# Mutating a minibinder against a DUF4157 domain protein

The target is a DUF4157 domain-containing protein from a Candidatus Saccharibacteria bacterium, possibly just one domain of it.

Target sequence: MSILKILLNLPWSLMAITCAVLSAPHTIMVKNNALIVRVHGFWWYPVKGVRAMTLGNVVLLGKNIKKADLEHEMIHIGQTMREPLIHPLLSLYQTLKYGYKNNKYEQEAYMKAKNRYDA

The starting binder has 73 residues and three helices: GLFQFMMRAFLLAPLLAKMDQEGDDVDFSIDTYEMMLMSLEQMKQIVKGIDPEAYKGVKKREKKVKKKLKKKQ

This is the structural model for those sequences.
Amino acid sequence: MSILKILLNLPWSLMAITCAVLSAPHTIMVKNNALIVRVHGFWWYPVKGVRAMTLGNVVLLGKNIKKADLEHEMIHIGQTMREPLIHPLLSLYQTLKYGYKNNKYEQEAYMKAKNRYDA
Amino acid sequence: GLFQFMMRAFLLAPLLAKMDQEGDDVDFSIDTYEMMLMSLEQMKQIVKGIDPEAYKGVKKREKKVKKKLKKKQ
């Protein structure tokens, strides 16, 4: 069950691991179906100011991470475990259709983690 | 292929998020805006005839990106 879902997410997780390698990783831990990698920065990434990202079963944490930021990303882990493989595309669809602020996956993460999208 | 589509989706999502949050304050490179248009065109074809509201959302963002790209050229 959970192992199958993790395997289904593997294409996304492998992309995220590649991103972690490019980001100068320094700390690795495993928690709640997630490989959590602390990195030095996201300089390769076209969006500036990114503090964290989740793809598949991998969470990347940059500098200046707050506790709520990690909790937010762990909500996305729960989402991709409920809808393995397809979740990143469903989230993109939500943003395209309703806008980022009204993306139901992002709303859930902000509500449960009690963080702000501008933080 | 499938990998290229997934990579485009992965890169497009946070760019759209930033654009939705910051509106006119967003300033990406010419290459980034061009990549966004390629990805948005692909998404547009996928949702065409399937979901009118998603199609409108893609077109709205395509128009915004084209406007931003024109200003930088």
């Amino acid at each position: 069950m959970s192992i199958l879902k993790i395997l289904l997410n593997l294409p996304w997780s492998l992309m995220a691991i590649t991103c972690a390698v490019l980001s100068a990783p320094h700390t690795i831990m495993v928690k709640n179906n997630a490989l959590i990698v602390r990195v030095h920065g996201f300089w390769w990434y076209p969006v500036k100011g990114v503090r964290a990202m989740t793809l598949g079963n991998v969470v990347l944490l940059g500098k200046n991470i707050k506790k709520a930021d990690l909790e937010h990303e762990m909500i996305h882990i729960g989402q991709t475990m409920r809808e393995p493989l397809i979740h990143p595309l469903l989230s993109l669809y939500q943003t395209l259709k309703y806008g980022y602020k009204n993306n139901k996956y992002e709303q859930e993460a902000y509500m449960k983690a009690k963080n702000r999208y501008d933080a | 292929g499938l990998f290229q589509f997934m990579m485009r989706a992965f890169l497009l999502a946070p760019l759209l998020a930033k654009m939705d949050q910051e509106g006119d304050d967003v300033d990406f490179s010419i290459d980034t805006y061009e990549m966004m248009l390629m990805s948005l065109e692909q998404m547009k074809q996928i949702v065409k005839g399937i979901d009118p509201e998603a199609y409108k959302g893609v077109k709205k963002r395509e128009k915004k990106v084209k406007k931003k790209l024109k200003k930088k050229q």

The site is largely hydrophobic. It includes the target's helical residues P11, W12, M15 and L89 to K97, strand residues M53 and L55, and loops around P46 and Y100. All structures and outcomes here are computed, and none has been checked by experiment.

## Step 1: R61->Y

Binder R61, in helix 3, lies against target L96 and hydrogen-bonds to the backbone of T95 and L96. With R61->Y, predicted binding improves, and this becomes the running best. Tyrosine keeps the bond to T95 and packs against both residues, while binder L16 also reaches T95. A rigid ring probably covers this patch better than a flexible, charged chain.

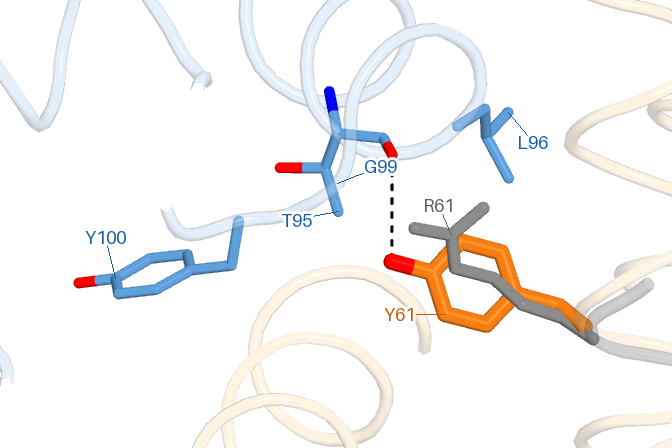
R61->Y beside target T95, L96, G99 and Y100, with the old side chain gray, the new one orange and target residues blue. These views use one predicted model apiece and draw its polar contacts as dashes; the text counts only contacts that most of the models share.

## Step 2: L15->T

Binder L15, in helix 1, rests on target P46 and V47. L15->T is expected to leave binding as is, so the running best stays. Threonine reaches both residues, suggesting that a small side chain is enough here.

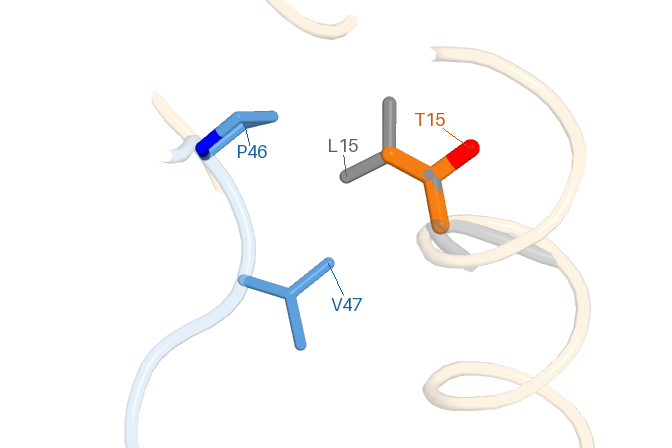
L15->T with target P46 and V47.

## Step 3: M7->F

Binder M7, early in helix 1, touches target M15. M7->F leaves the modelled grip about where it was and is not kept. Phenylalanine meets the same methionine and finds no additional partner, so the two hydrophobic side chains seem interchangeable.

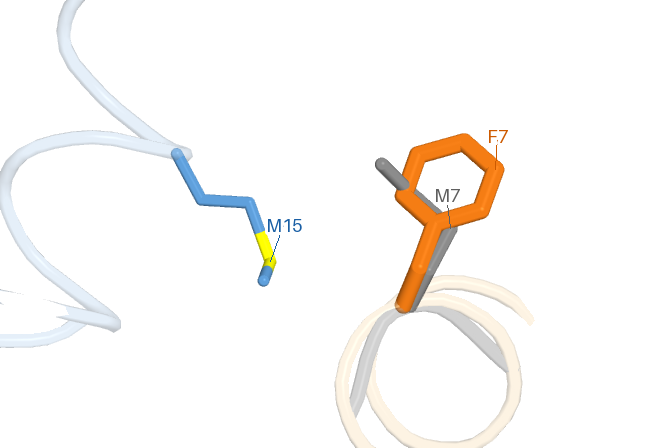
M7->F with target M15.

## Step 4: Q21->A

In the running best, binder Q21 in helix 1 sits against target Y100 and Y117. Should Q21->A be adopted, the target is predicted to be held about equally tightly, so glutamine stays. Alanine retains only Y117, which suggests that this position's contact with Y100 is dispensable.

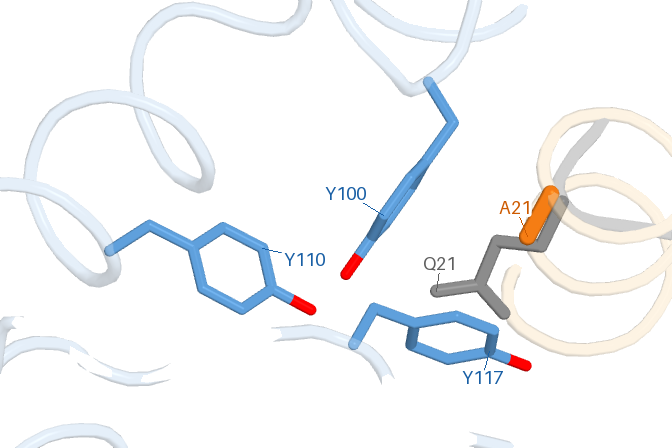
Q21->A among target Y100, Y110 and Y117.

## Step 5: F10->V/K18->R/D51->Q

In helix 1, binder F10 spans target M15, C19, M53 and L55, while K18 touches target V47 and bonds to the K48 backbone. Binder D51, in a loop, hydrogen-bonds to target Y93 and forms a salt bridge with K97. Together, these mutations are a large predicted setback and are discarded.

Arginine preserves the lysine's contacts. Valine reaches only W12 and L55, and glutamine keeps the Y93 bond but loses K97. Other binder contacts with target L92 and L96 also disappear. The smaller hydrophobic side chain and the missing charge are both plausible causes, but this step cannot separate them.

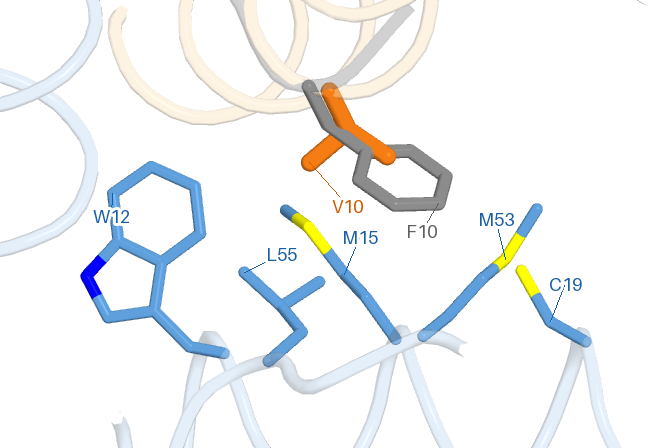
F10->V with target W12, M15, C19, M53 and L55.

## Step 6: L15->Y

Binder L15 still sits on target P46 and V47. L15->Y is expected to weaken binding, and leucine stays. Tyrosine touches the same pair, and binder P14 even gains contact with target V47, so the contacts do not explain the loss.

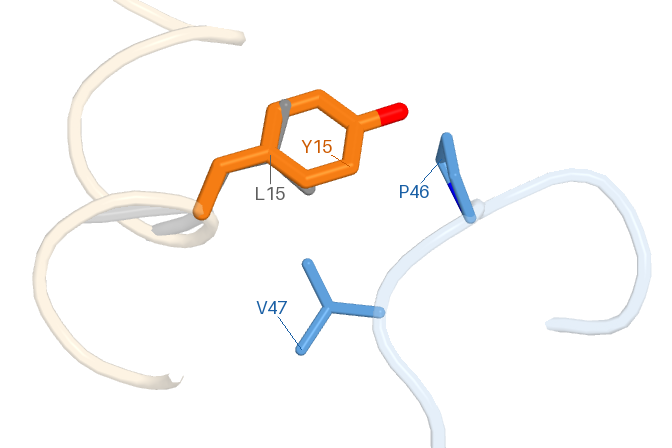
L15->Y with target P46 and V47.

## Step 7: D20->N

Binder D20, in helix 1, packs against target Y100 and hydrogen-bonds to its backbone. With D20->N, predicted binding weakens sharply, and the mutation is dropped. Asparagine stays against Y100 but loses the bond. Binder Q21 leaves Y100 and bonds to the target Y117 backbone, while binder Y61 loses its bond to T95. The two side chains are similar in size, so the likely difference is that a charged carboxylate is a better acceptor for a backbone NH.

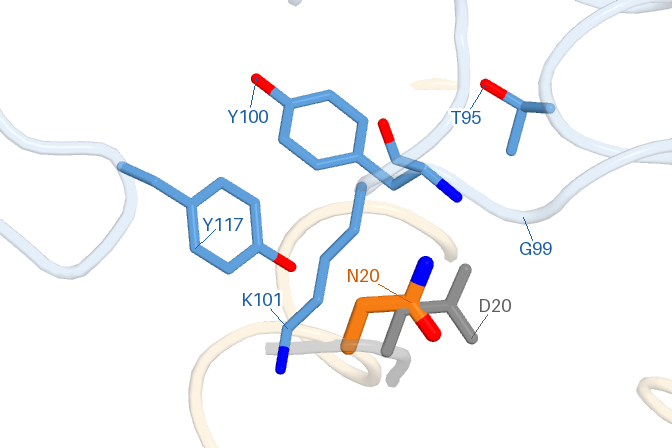
D20->N near target T95, G99, Y100, K101 and Y117.

## Step 8: E62->Q

Binder E62, in helix 3, has no lasting contact with the target. The computed verdict on E62->Q is little change in binding, and it is not carried forward. Glutamine also stays clear of the target, so this charge seems unimportant to the interface.

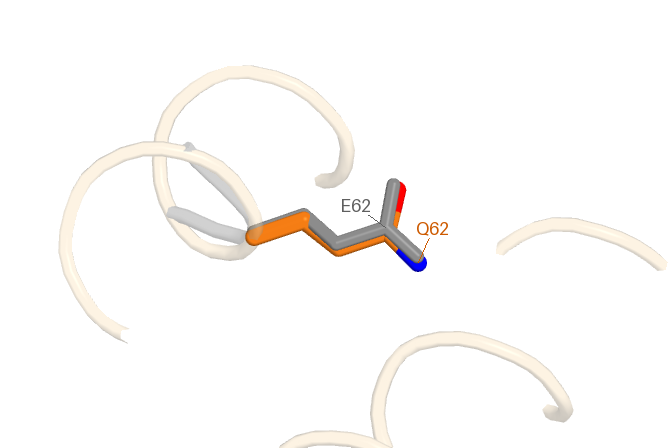
E62->Q, with no target residue close enough to draw.

## Step 9: A13->Q/E53->A/A54->E

Binder A13, in helix 1, just grazes target L92. In helix 3, binder E53 touches target K97, and A54 nestles against Y93 and K97. This combination greatly loosens the modelled grip and is set aside.

Q13 gains hydrogen bonds to target S91 and T95 and settles against L92. However, A53 loses contact, E54 touches only K97, and binder D51 no longer packs against that lysine. Disruption around Y93 and K97 may outweigh the new bonds, though no single mutation can be blamed.

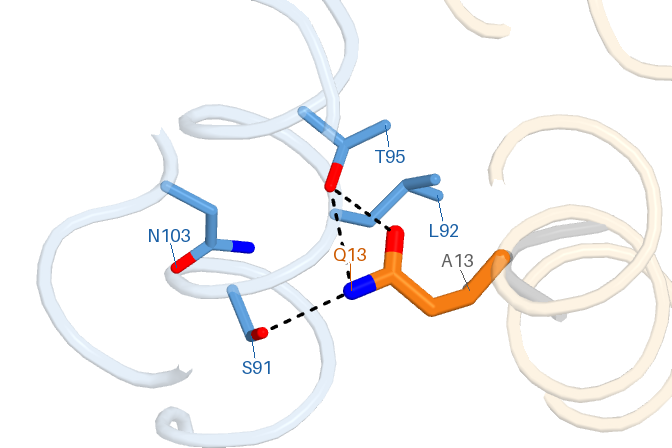
A13->Q with target S91, L92, T95 and N103.

## Step 10: P14->G

Binder P14 sits within helix 1, against target Y45. Should P14->G be adopted, the target is predicted to be held more tightly, so it joins Y61 in the running best. Glycine only brushes target Y45 and V47. Binder L11 gains target P46, while F10 loses target M15 and C19, and L16 loses L96. Removing the proline ring may let the helix settle differently against the loop, although the contacts alone show no clear gain.

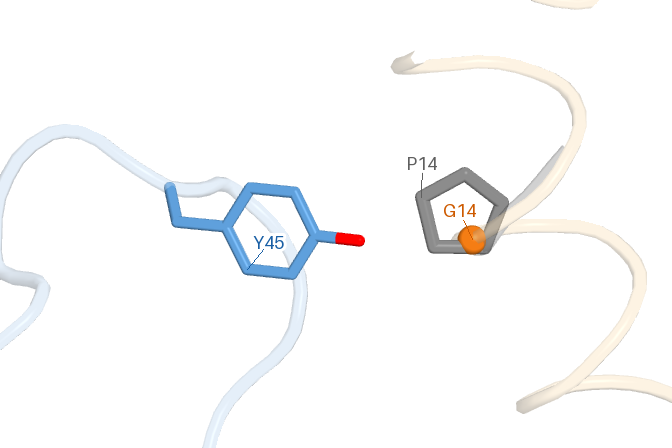
P14->G beside target Y45.

## Step 11: D20->N

With G14 in place, binder D20 still touches target Y100 and bonds to its backbone. On this background, D20->N is a predicted setback and is not kept. Asparagine again loses the bond, and binder F10 and L11 lose target Y45 and P46. New contacts, from binder F28 to target V47 and from Y61 to the Y100 backbone, apparently do not compensate. Losses on two backgrounds strengthen the case for the carboxylate.

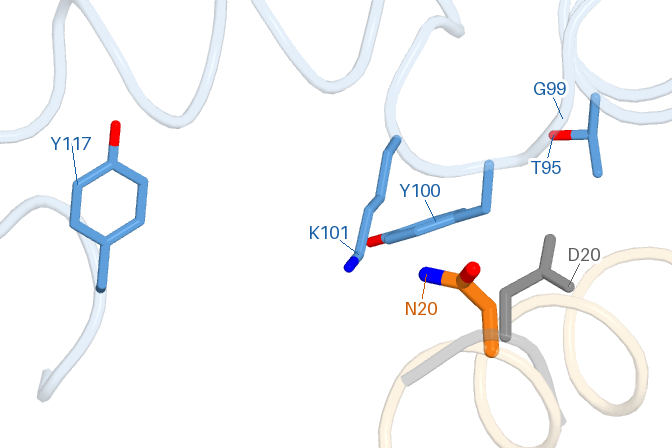
D20->N on the G14 background, near target T95, G99, Y100, K101 and Y117.

## Step 12: Y61->W

Binder Y61 now lies over target T95 and L96. Y61->W is expected to leave binding about the same, so tyrosine stays. Tryptophan bonds to the backbone of both residues but packs only against L96, and binder L11 and D51 each lose a packing contact. Either aromatic seems to suit this spot, with no evident reward for the larger one.

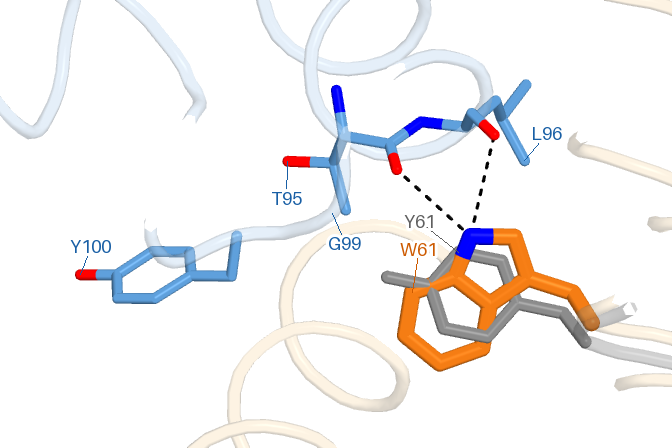
Y61->W beside target T95, L96, G99 and Y100.

## Step 13: A9->K

Binder A9, in helix 1, makes only glancing contact with target L89 and L92. With A9->K, predicted binding holds steady, and the running best is unchanged. Lysine lies against both leucines, presumably through its hydrocarbon stem. Binder L16 and F28 gain contacts, but F5 loses target L89 and F10 loses Y45, so the changes may simply cancel.

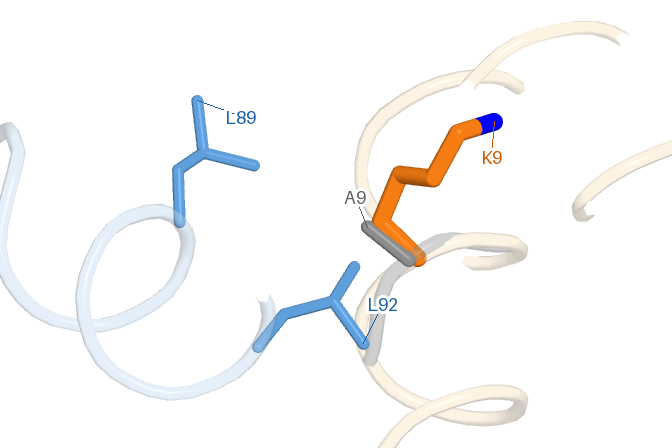
A9->K with target L89 and L92.

## Step 14: L15->F

Binder L15 contacts target P46 and V47 on the G14 background too. The prediction for L15->F is no real change, and it is not retained. Phenylalanine keeps both partners, so a ring can fit here. Tyrosine's poorer showing could reflect its hydroxyl or the proline then at position 14.

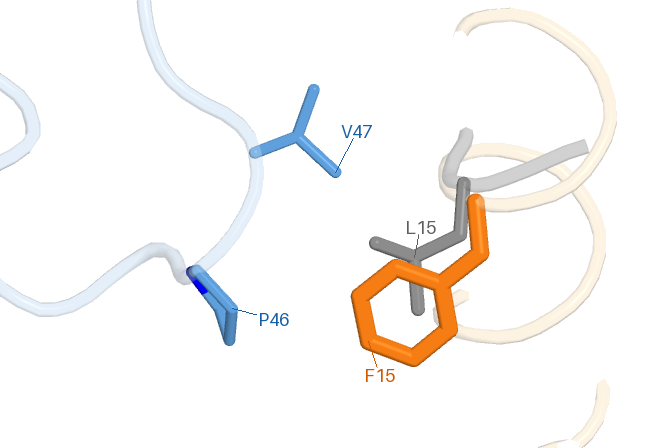
L15->F with target P46 and V47.

## Step 15: L15->T/Q21->H/M38->I

Binder L15 touches target P46 and V47, while Q21 now packs against target Y100 and Y117 and hydrogen-bonds to Y110. Binder M38, in helix 2, has no persistent target contact. These mutations tighten the modelled grip, and all three enter the running best.

T15 keeps only P46, H21 lies against target Y117 and D118, and I38 stays off the interface. Binder K18 loses its backbone bond, but binder F28, T32 and V47 gain target V47, P46 and Y93, respectively. The benefit may come from this broader packing. L15->T alone was neutral on an earlier background, and none of the three can take individual credit.

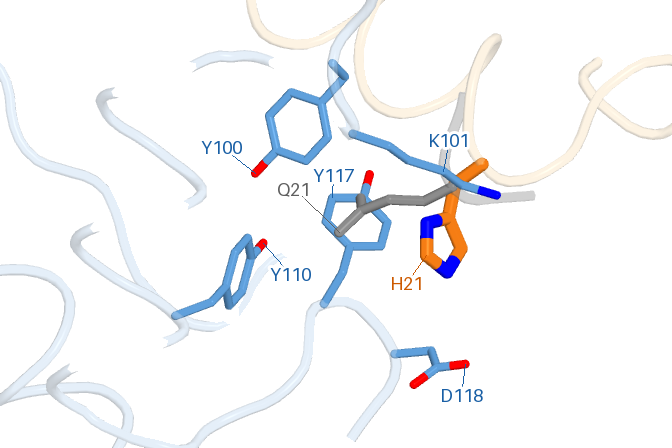
Q21->H among target Y100, K101, Y110, Y117 and D118.

## Step 16: H21->N

Binder H21 rests against target Y117 and D118. Should H21->N be adopted, the predicted hold is about as tight, so histidine stays. Asparagine trades D118 for Y100, and binder K18 regains its bond to the target K48 backbone. The D118 contact appears to be optional.

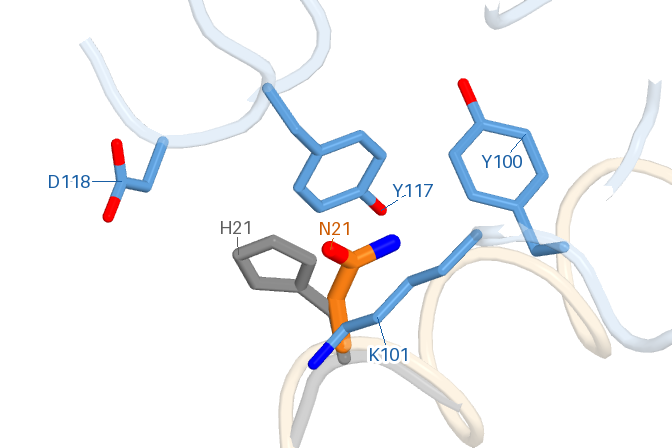
H21->N near target Y100, K101, Y117 and D118.

## Step 17: H21->A

This mutation trims binder H21, the partner of target Y117 and D118, to a methyl group. H21->A is neutral for predicted binding and is not kept. Alanine touches only Y117, and the binder K18 bond returns again. Histidine itself therefore seems unnecessary for maintaining the gain from step 15.

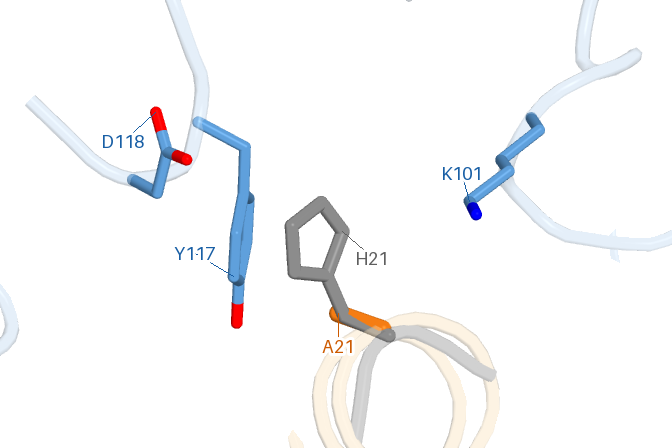
H21->A near target K101, Y117 and D118.

## Step 18: G14->M

Binder G14 lightly skims target Y45 and V47. G14->M is expected to weaken binding greatly, so glycine stays. Methionine reaches target Y45 and V50, and the binder K18 bond returns. However, binder T15 loses target P46, and binder V47 and D51 both lose their packing against Y93. The long side chain probably acts as a wedge, shifting the binder away from contacts elsewhere.

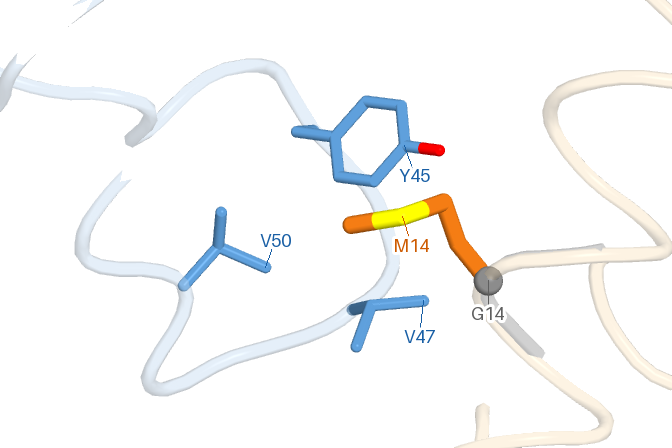
G14->M with target Y45, V47 and V50.

## Step 19: L12->I/E53->L/A54->E

Binder L12, in helix 1, touches target L92. Binder E53 meets target K97, and A54 meets both Y93 and K97. With these three mutations, predicted binding weakens sharply, and they are discarded.

Isoleucine keeps L92, but L53 loses contact and E54 loses Y93. Binder D51 stops packing against Y93, and F10 loses target Y45 and M53, despite a few gains elsewhere along helix 1. Like step 9, this removes E53 and puts glutamate at 54. That shared pattern is the likely problem, though neither change is tested alone.

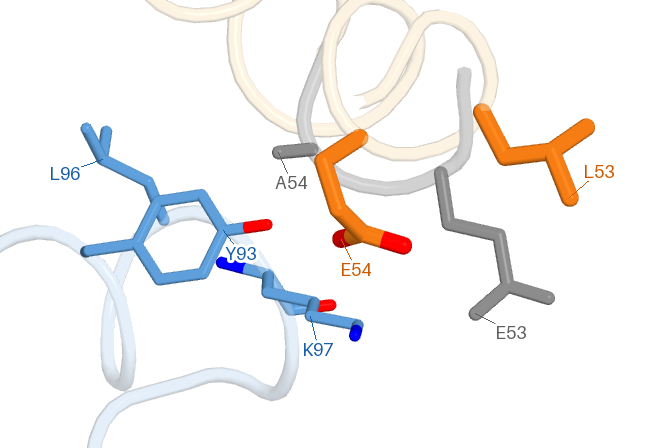
E53->L/A54->E with target Y93, L96 and K97.

## The overall best design

The best design comes from step 15 and carries P14->G/L15->T/Q21->H/M38->I/R61->Y. It is predicted to bind far better than the starting binder, and its interface is modelled with confidence.

Final sequence: GLFQFMMRAFLLAGTLAKMDHEGDDVDFSIDTYEMMLISLEQMKQIVKGIDPEAYKGVKKYEKKVKKKLKKKQ

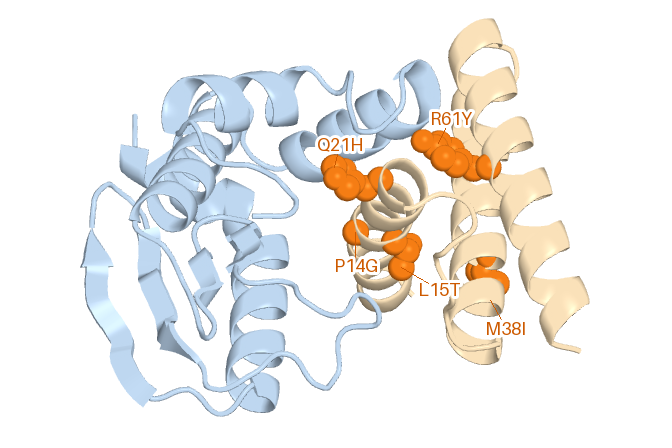
The final complex, with the target pale blue, the binder pale orange and side chains that differ from the start as orange spheres.

## What this target wants from a binder

The predictions favor a hydrophobic helix 1. Binder F3, M6 and M7 cover the area around target M15, F5 and L12 meet L89 and L92, and F10 reaches Y45, M53 and L55. Binder M43 and V58 add cover on target L96. Most of these positions are not tested alone, so their value is inferred from their contacts.

The clearest predicted preferences are aspartate at binder position 20 for the target Y100 backbone, an aromatic at 61 over T95 and L96, and glycine at 14 beside the Y45 loop. Evidence from combined mutations also favors keeping binder F10, along with acidic D51 and E53 and a small A54 around target Y93 and K97.

Binder positions 7, 9, 21 and 62 tolerate the substitutions tried, and 15 accepts leucine, threonine or phenylalanine. The predictions argue against asparagine at 20, methionine at 14, tyrosine at 15 (tried only beside P14), and replacing E53 while putting glutamate at 54.